# Binding a restriction endonuclease with a small protein

The target was a restriction endonuclease from Aureimonas, possibly a single domain of the enzyme. Its site combined a largely nonpolar helical surface with an exposed strand edge and nearby acidic residues.

Target sequence: MTLSETLDTIIDGAHAANDQFLTLSGGASVGEYGIEPFVSSNIAMRLWKTMNAHKGEIPANQPELTKFAVTLETPFWEIADEAGSRRAGRPVARFSQGERVDVVVWNGDNRPIGVVEVKRDFSFPAMRKDIDRISHLLAKHGHSAGGSLKWGSIVGLRAVWGESPRAPETVLGDFVSKLESCDELSNMNFRERHRSQRLDHPNEYEGRKFWGFDAFAIIFRMKRA

Starting minibinder, 63 residues: KRLSKKAREIIFKEFFEFFSKPLFFPHPGKGKKRYVVTSEFFEKFFELLAKLQEKLKEEEEKS

A model of the two together, with the target as the first chain:
């Protein structure tokens, strides 16, 4: 799959989560209640299905027969260890050994190739730690370092409130501008995507207007050395 | 729609219990305590959704 196809699959997963939550809750948006494992599960299921679509029929309980495996809540240290690298070493001080990554995609040789981090917020300060974790993984455990990692993605979820809420294009544009201005992150290329589910008329709760759900995703890859 | 405090508690409890289960398939290497996406995971996940929908419907009917 291309980076563009991967990004579309991730966004589709976030929106599937919102559709399911609307149904089970009788109309509440997943973006409002911040149930991130529900969203990451939907992203993981969609990635698994899409990435293995060309394998024909594979027995459900034999994931070793698929070209790609997908896991949830994988410890950071395990991803680093299994990805390998000549440059694998001391963890960055900002990462603890107890930290977990929401979604990991593995190749047929059981080495990690991609990671996804999900947040119920989409702002550069709120997501900076997740971006730093991705930058570390790609720099230390990507192809240029002899490791298996190819890409990392962040996903931001937005419950849309207000009398005149900002357009998702503006929110994403401001995020991208800050990302492009950050020299510490200039070693990566990225692509972005957003998609919204908006109500025709806002729902009013205690004098506040709720307009719907935005999902934003950014996928990162190391620049060539 | 806004969810009541009790509805939120039901949702968080059920997801916590679901993610407290062991891994469905071992992953080679250390730390075999993670969730592997399989068709069984899909089935259990959708069973969870149906259970939650029923519990939330019952809770709403009490109010």
């Amino acid at each position: 799959m291309t980076l563009s196809e991967t990004l579309d699959t991730i966004i589709d997963g976030a929106h599937a989560a919102n559709d399911q939550f609307l149904t089970l809750s009788g109309g509440a948006s997943v973006g409002e209640y911040g149930i991130e494992p529900f969203v990451s599960s939907n992203i993981a299921m969609r990635l698994w299905k899409t990435m293995n679509a060309h394998k024909g029929e594979i027995p459900a309980n034999q994931p070793e027969l698929t070209k790609f495996a997908v896991t949830l809540e994988t410890p950071f240290w395990e991803i680093a260890d299994e990805a390998g690298s000549r440059r694998a070493g001391r963890p960055v001080a900002r990462f603890s050994q107890g930290e977990r990554v929401d979604v990991v995609v593995w190749n047929g040789d059981n080495r990690p190739i991609g990671v996804v981090e999900v947040k119920r917020d989409f702002s550069f300060p709120a997501m900076r730690k997740d971006i730093d974790r991705i930058s570390h993984l790609l720099a230390k455990h990507g192809h240029s370092a002899g490791g298996s990692l190819k890409w990392g993605s962040i996903v931001g979820l937005r419950a849309v409130w207000g009398e005149s809420p900002r357009a998702p294009e503006t929110v994403l544009g401001d995020f991208v501008s800050k990302l492009e201005s950050c020299d510490e992150l200039s070693n990566m290329n990225f692509r972005e995507r957003h998609r919204s589910q908006r109500l025709d008329h806002p729902n009013e709760y205690e004098g506040r207007k709720f307009w719907g759900f935005d999902a934003f995703a950014i996928i990162f890859r190391m620049k060539r050395a | 729609k806004r969810l009541s405090k009790k509805a939120r508690e039901i949702i968080f409890k059920e997801f916590f219990e679901f993610f407290s289960k062991p891994l469905f398939f071992p992953h080679p290497g250390k730390g075999k305590k993670r969730y592997v996406v399989t068709s069984e995971f899909f089935e259990k996940f959708f069973e969870l959704l149906a259970k939650l929908q029923e519990k939330l419907k019952e809770e709403e009917e009490k109010s």

The binder laid two helices against the site and paired a strand with the target's edge. All structures were predicted, and every binding outcome was inferred from them rather than measured. Each design was compared with the parent sequence, the best one up to that point.

## The strand edge and its neighbours

Design 1 combined V37I and F42M. Binder V37, just past the pairing strand, had touched target A44, M45, W48 and V70, while F42 in the second helix lay against target M45 and W48. Computed binding went up, and both edits were kept. I37 also reached target L72, and M42 reached target K49. The larger isoleucine may have filled the nonpolar patch better, though neither edit was tested alone.

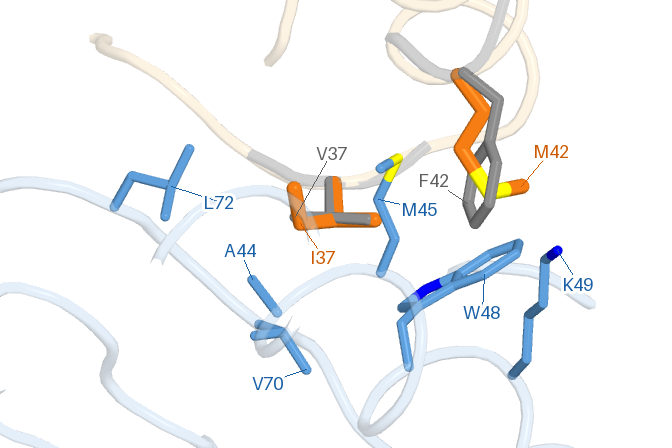
V37I and F42M near target M45, W48 and L72, with old side chains gray, new ones orange and target residues blue. These views use one predicted model apiece and draw its polar contacts as dashes; the description keeps to bonds found in a majority of the models.

Design 2 made P28N in a binder loop, where proline had rested on target A69. Predicted affinity was about the same, so proline stayed. The asparagine only grazed target E78.

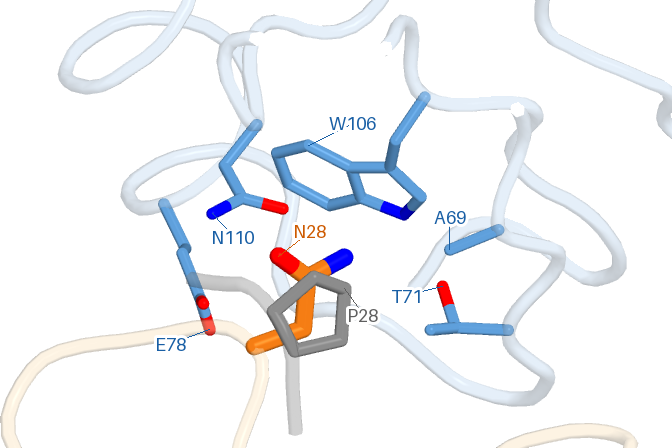
P28N near target A69, E78 and N110.

Design 3 carried F12Y, K30S and Y35I. F12 in the first helix had no lasting partner, loop residue K30 brushed the target's acidic residues, and Y35 paired its backbone with target L72. The design was predicted to bind more tightly and became the parent sequence. Y12 hydrogen-bonded to the backbone of target Y33 and touched target I35. Binder I35 kept the pairing and added target E73, while S30 made little contact. The new tyrosine hydroxyl plausibly helped, but its share was not isolated.

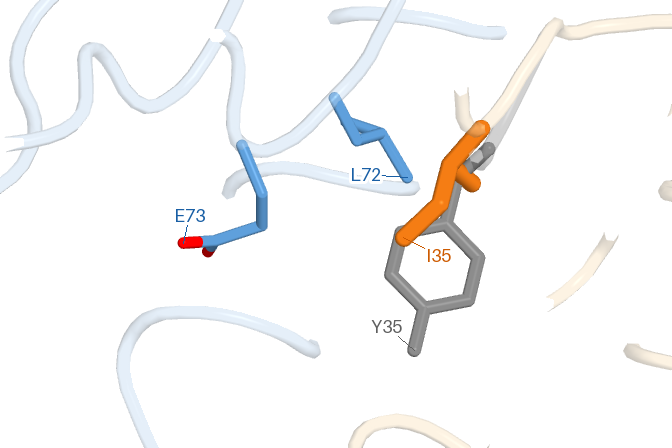
Y35I beside target L72 and E73.

Design 4 placed S39P at the start of the second helix, where serine had touched target A60. Computed binding held about level, and the edit was dropped. Proline, often tolerated in a helix's first turn, added contact with target W48 without evident benefit.

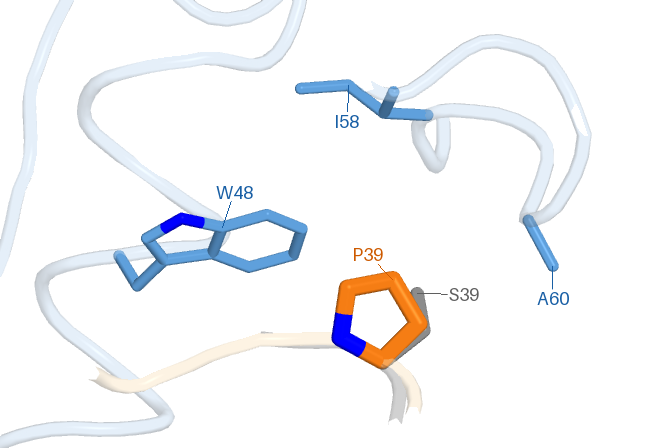
S39P near target W48, I58 and A60.

Design 5 joined R8Q, in the first helix, with P28N and S39P. The old residues had touched target Y33, E64 and A60, respectively. It was comparable by the score, leaving the parent sequence in place. Q8 still lay against target Y33, suggesting that this contact needed no positive charge.

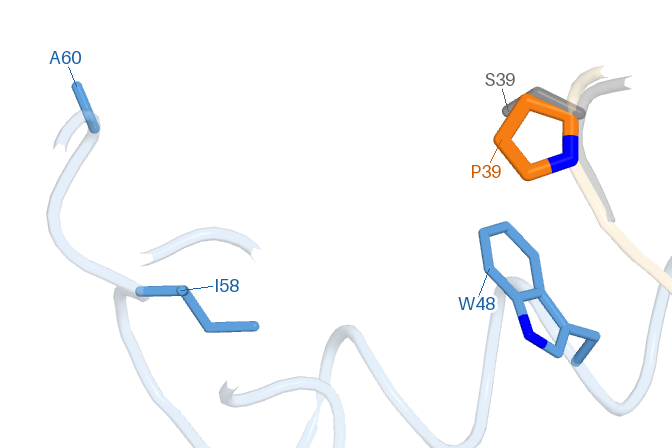
S39P alongside target W48, I58 and A60.

## The rim and the outer helix end

Design 6 made F24L at a binder loop position with no stable target contact. Predicted affinity was higher, and the edit was carried forward. Leucine found no partner either, so local contacts did not explain the gain. Elsewhere, binder R2 picked up target N203 and E204.

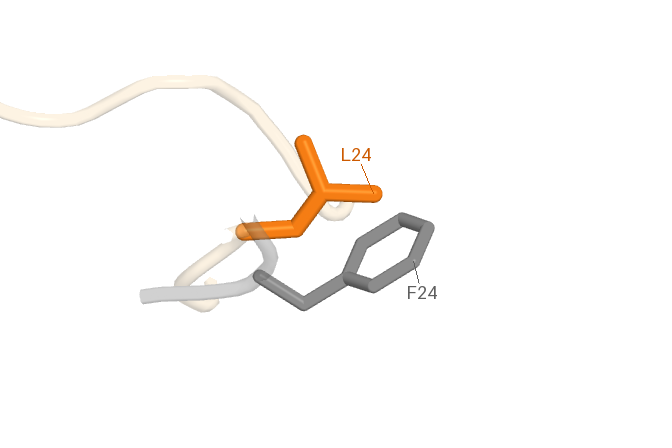
F24L, with no target residue close enough to draw.

Design 7 made L56A late in the second helix, where leucine had covered target L24 and S25. Computed binding went down sharply, and leucine stayed. Alanine held neither contact, and binder K1 lost its hydrogen bonds to target S25 and G27. The long side chain probably anchored this end of the interface.

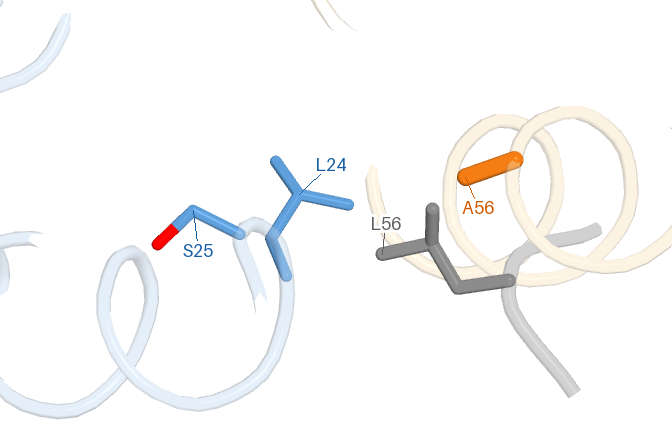
L56A beside target L24 and S25.

## The binder's strands and connecting loop

Design 8 combined H27W, I35Y and F46Y. H27 in the first strand had touched target W106, binder I35 had met target L72 and E73, and F46 in the second helix had skimmed target Q20 and M45. It was inferior by the score and was discarded. W27 added target A69, T71 and N110, but binder R2 and Y12 lost contacts. Extra bulk may have shifted the binder, though no single edit could be blamed.

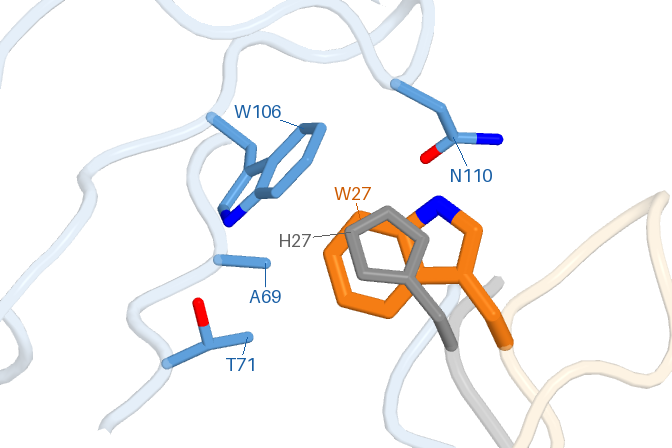
H27W among target A69, T71, W106 and N110.

Design 9 made I35Q, replacing the binder isoleucine that lay against target L72 and E73. It was superior by the score and became the parent sequence. Glutamine kept the same contacts, including the backbone pairing, while neighbouring binder R34 gained a salt bridge to target E82 and contact with target T71 and W106. The benefit may therefore have been indirect.

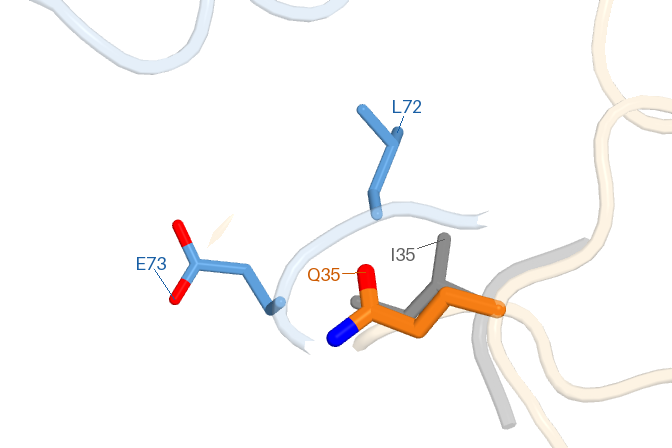
I35Q beside target L72 and E73.

Design 10 repeated P28N, the proline now only brushing target A69 and N110. Predicted affinity hardly moved, and the edit was left out. A hydrogen bond to target N110 appeared, but it came from the binder's backbone.

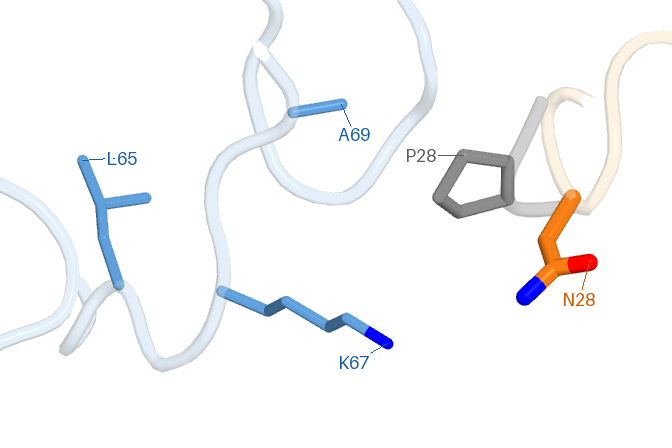
P28N near target L65, K67 and A69.

Design 11 tried P28V at that same lightly engaged proline. Computed binding was essentially unchanged, so proline remained. Valine made the same backbone bond, which proline cannot donate; added loop flexibility may have offset it.

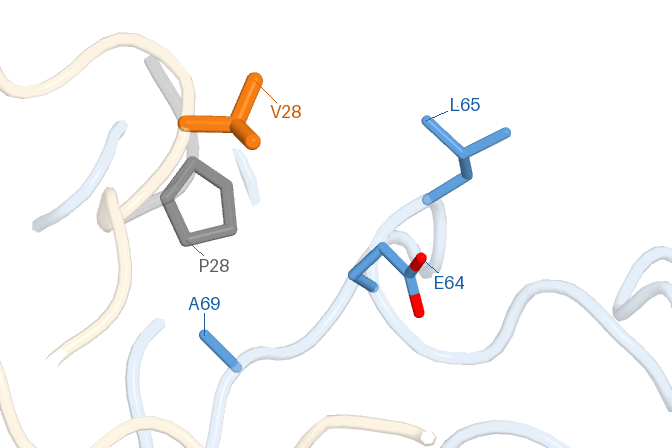
P28V near target E64, L65 and A69.

## The helical face

Design 12 paired I11M with F41L. I11 in the first helix had touched target F21, and F41 in the second had bridged target M45 and L72. The design was predicted to bind far more weakly and was rejected. M11 retained its partner, whereas L41 scarcely reached target L72, and binder K1 lost contacts. Loss of the aromatic ring seemed the likelier cause, but the edits were not separated.

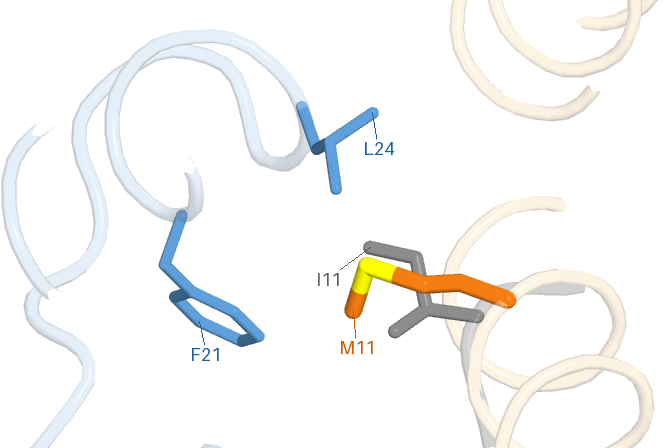
I11M near target F21 and L24.

Design 13 made F45G in the second helix, whose ring had sat against target F38, S41 and M45. Predicted affinity was much lower, and phenylalanine stayed. Glycine kept no stable contact. It probably left a cavity and may also have loosened the helix.

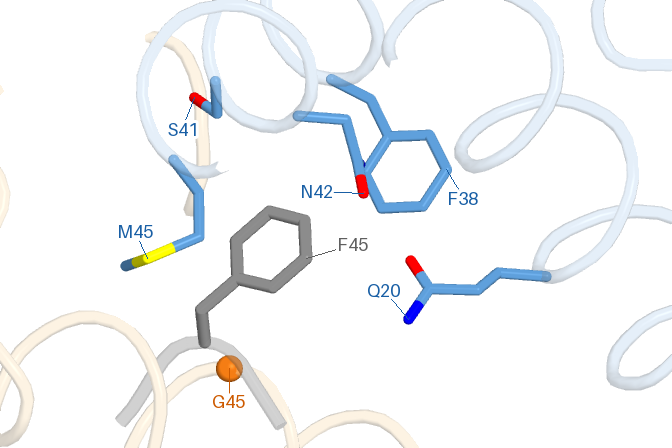
F45G facing target F38, S41 and M45.

## The loop, pairing strand and N-terminal segment

Design 14 made P28A where proline had skirted target A69 and N110. The score barely distinguished it from the parent sequence, which stood. Alanine also formed the backbone bond to target N110, suggesting that side-chain identity mattered little here.

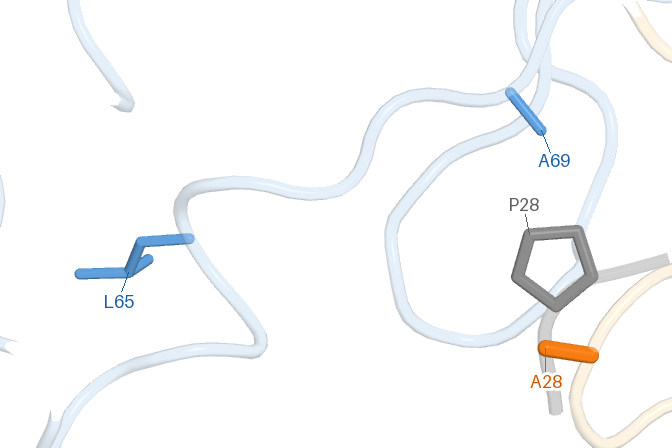
P28A near target L65 and A69.

Design 15 combined Q35E and L49V. Q35 had contacted target L72 and E73, and L49 in the second helix had contacted target Q20 and F38. Computed binding stayed similar, and neither edit was kept. E35 preserved the strand pairing, and V49 met target L24 and F38, perhaps trading one contact for an equivalent one.

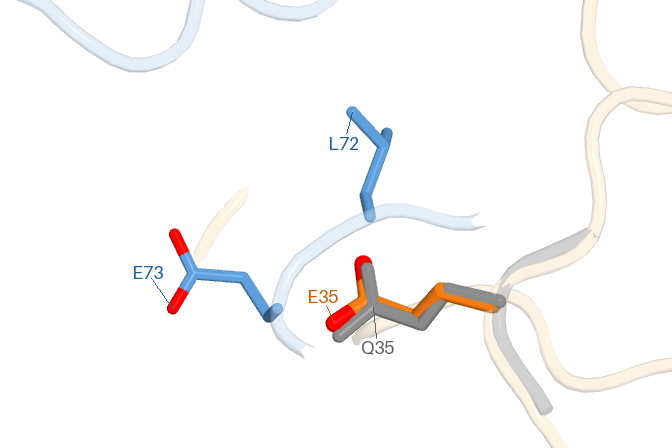
Q35E beside target L72 and E73.

Design 16 made L3A near the binder's N-terminus, where leucine had nestled among target F21, A28 and Y33. It was predicted to bind more weakly and was set aside. Alanine moved to target S25, and binder K1 lost its bonds to target S25 and G27. Leucine's fit against the aromatic rings probably held this segment in place.

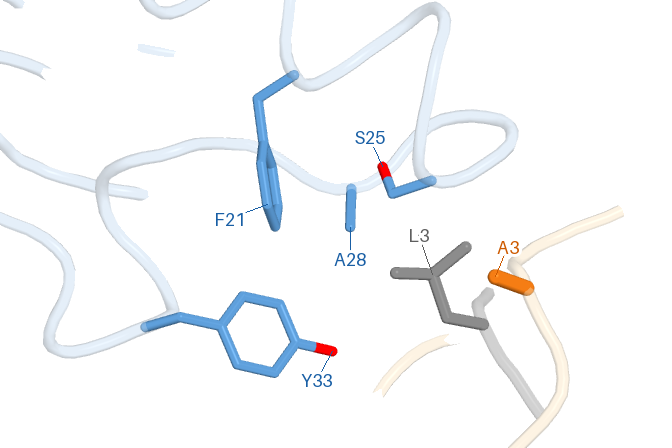
L3A among target F21, S25, A28 and Y33.

Design 17 changed the pairing strand with Q35T and V36L. Q35 had touched target L72 and E73, and V36 had touched target T71. With predicted affinity about equal, the parent sequence remained. T35 lost target E73 but kept the backbone pairing, apparently the more important feature, and L36 still met target T71.

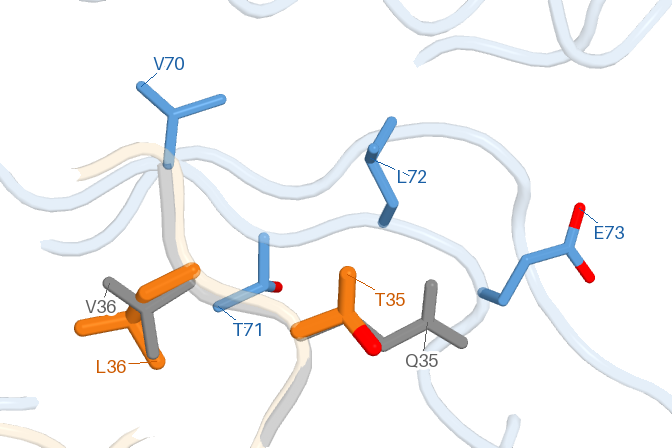
Q35T and V36L along target T71, L72 and E73.

Design 18 carried L3I, R8W and F15M. L3 had touched target F21, A28 and Y33, R8 had touched target Y33, and F15 in the first helix had covered target F21, I35 and F38. Computed binding went down, and the edits were dropped. W8 gained target F21, but I3 and M15 both lost it. A poorer fit around that ring was a plausible cause, with each edit's part unresolved.

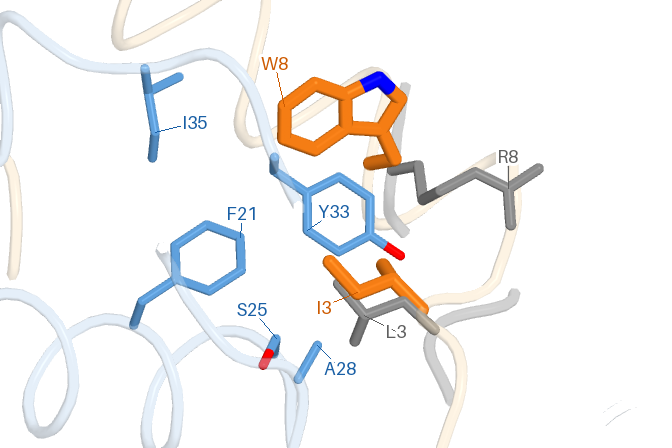
L3I and R8W near target F21, S25 and Y33.

## The whole interface

The best overall was design 9, far superior to the start by the score and with a confidently predicted interface. Relative to the start, it carried F12Y, F24L, K30S, Y35Q, V37I and F42M.

Final sequence: KRLSKKAREIIYKEFFEFFSKPLLFPHPGSGKKRQVITSEFMEKFFELLAKLQEKLKEEEEKS

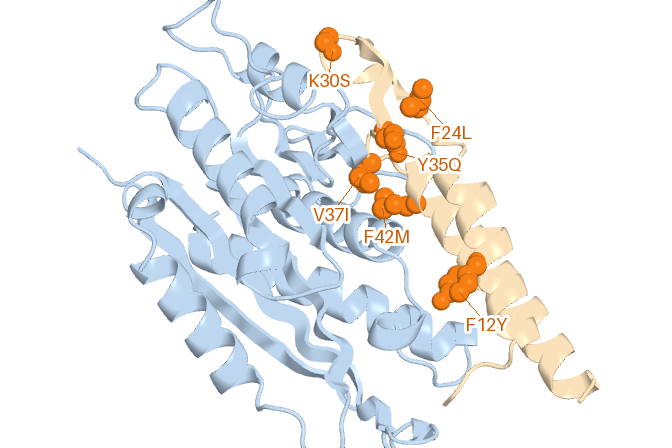
The final complex, with the target pale blue, the binder pale orange and side chains differing from the start as orange spheres.

The predictions favored large nonpolar side chains against the target's helical surface. Single edits supported binder L3, F45 and L56 most directly. Grouped edits suggested keeping aromatic rings at binder positions 15 and 41, along with Y12, I37 and M42.

At the strand edge, the favored arrangement paired the backbones of binder positions 35 and 37 with target L72 and V70, and set binder R34 against acidic target E78 and E82. Glutamine suited binder position 35, where glutamate and threonine were also tolerated in combinations. Binder positions 28 and 39 offered little to gain. The predictions argued against adding several bulky aromatics at the rim together and, above all, against stripping the nonpolar anchors down to alanine or glycine.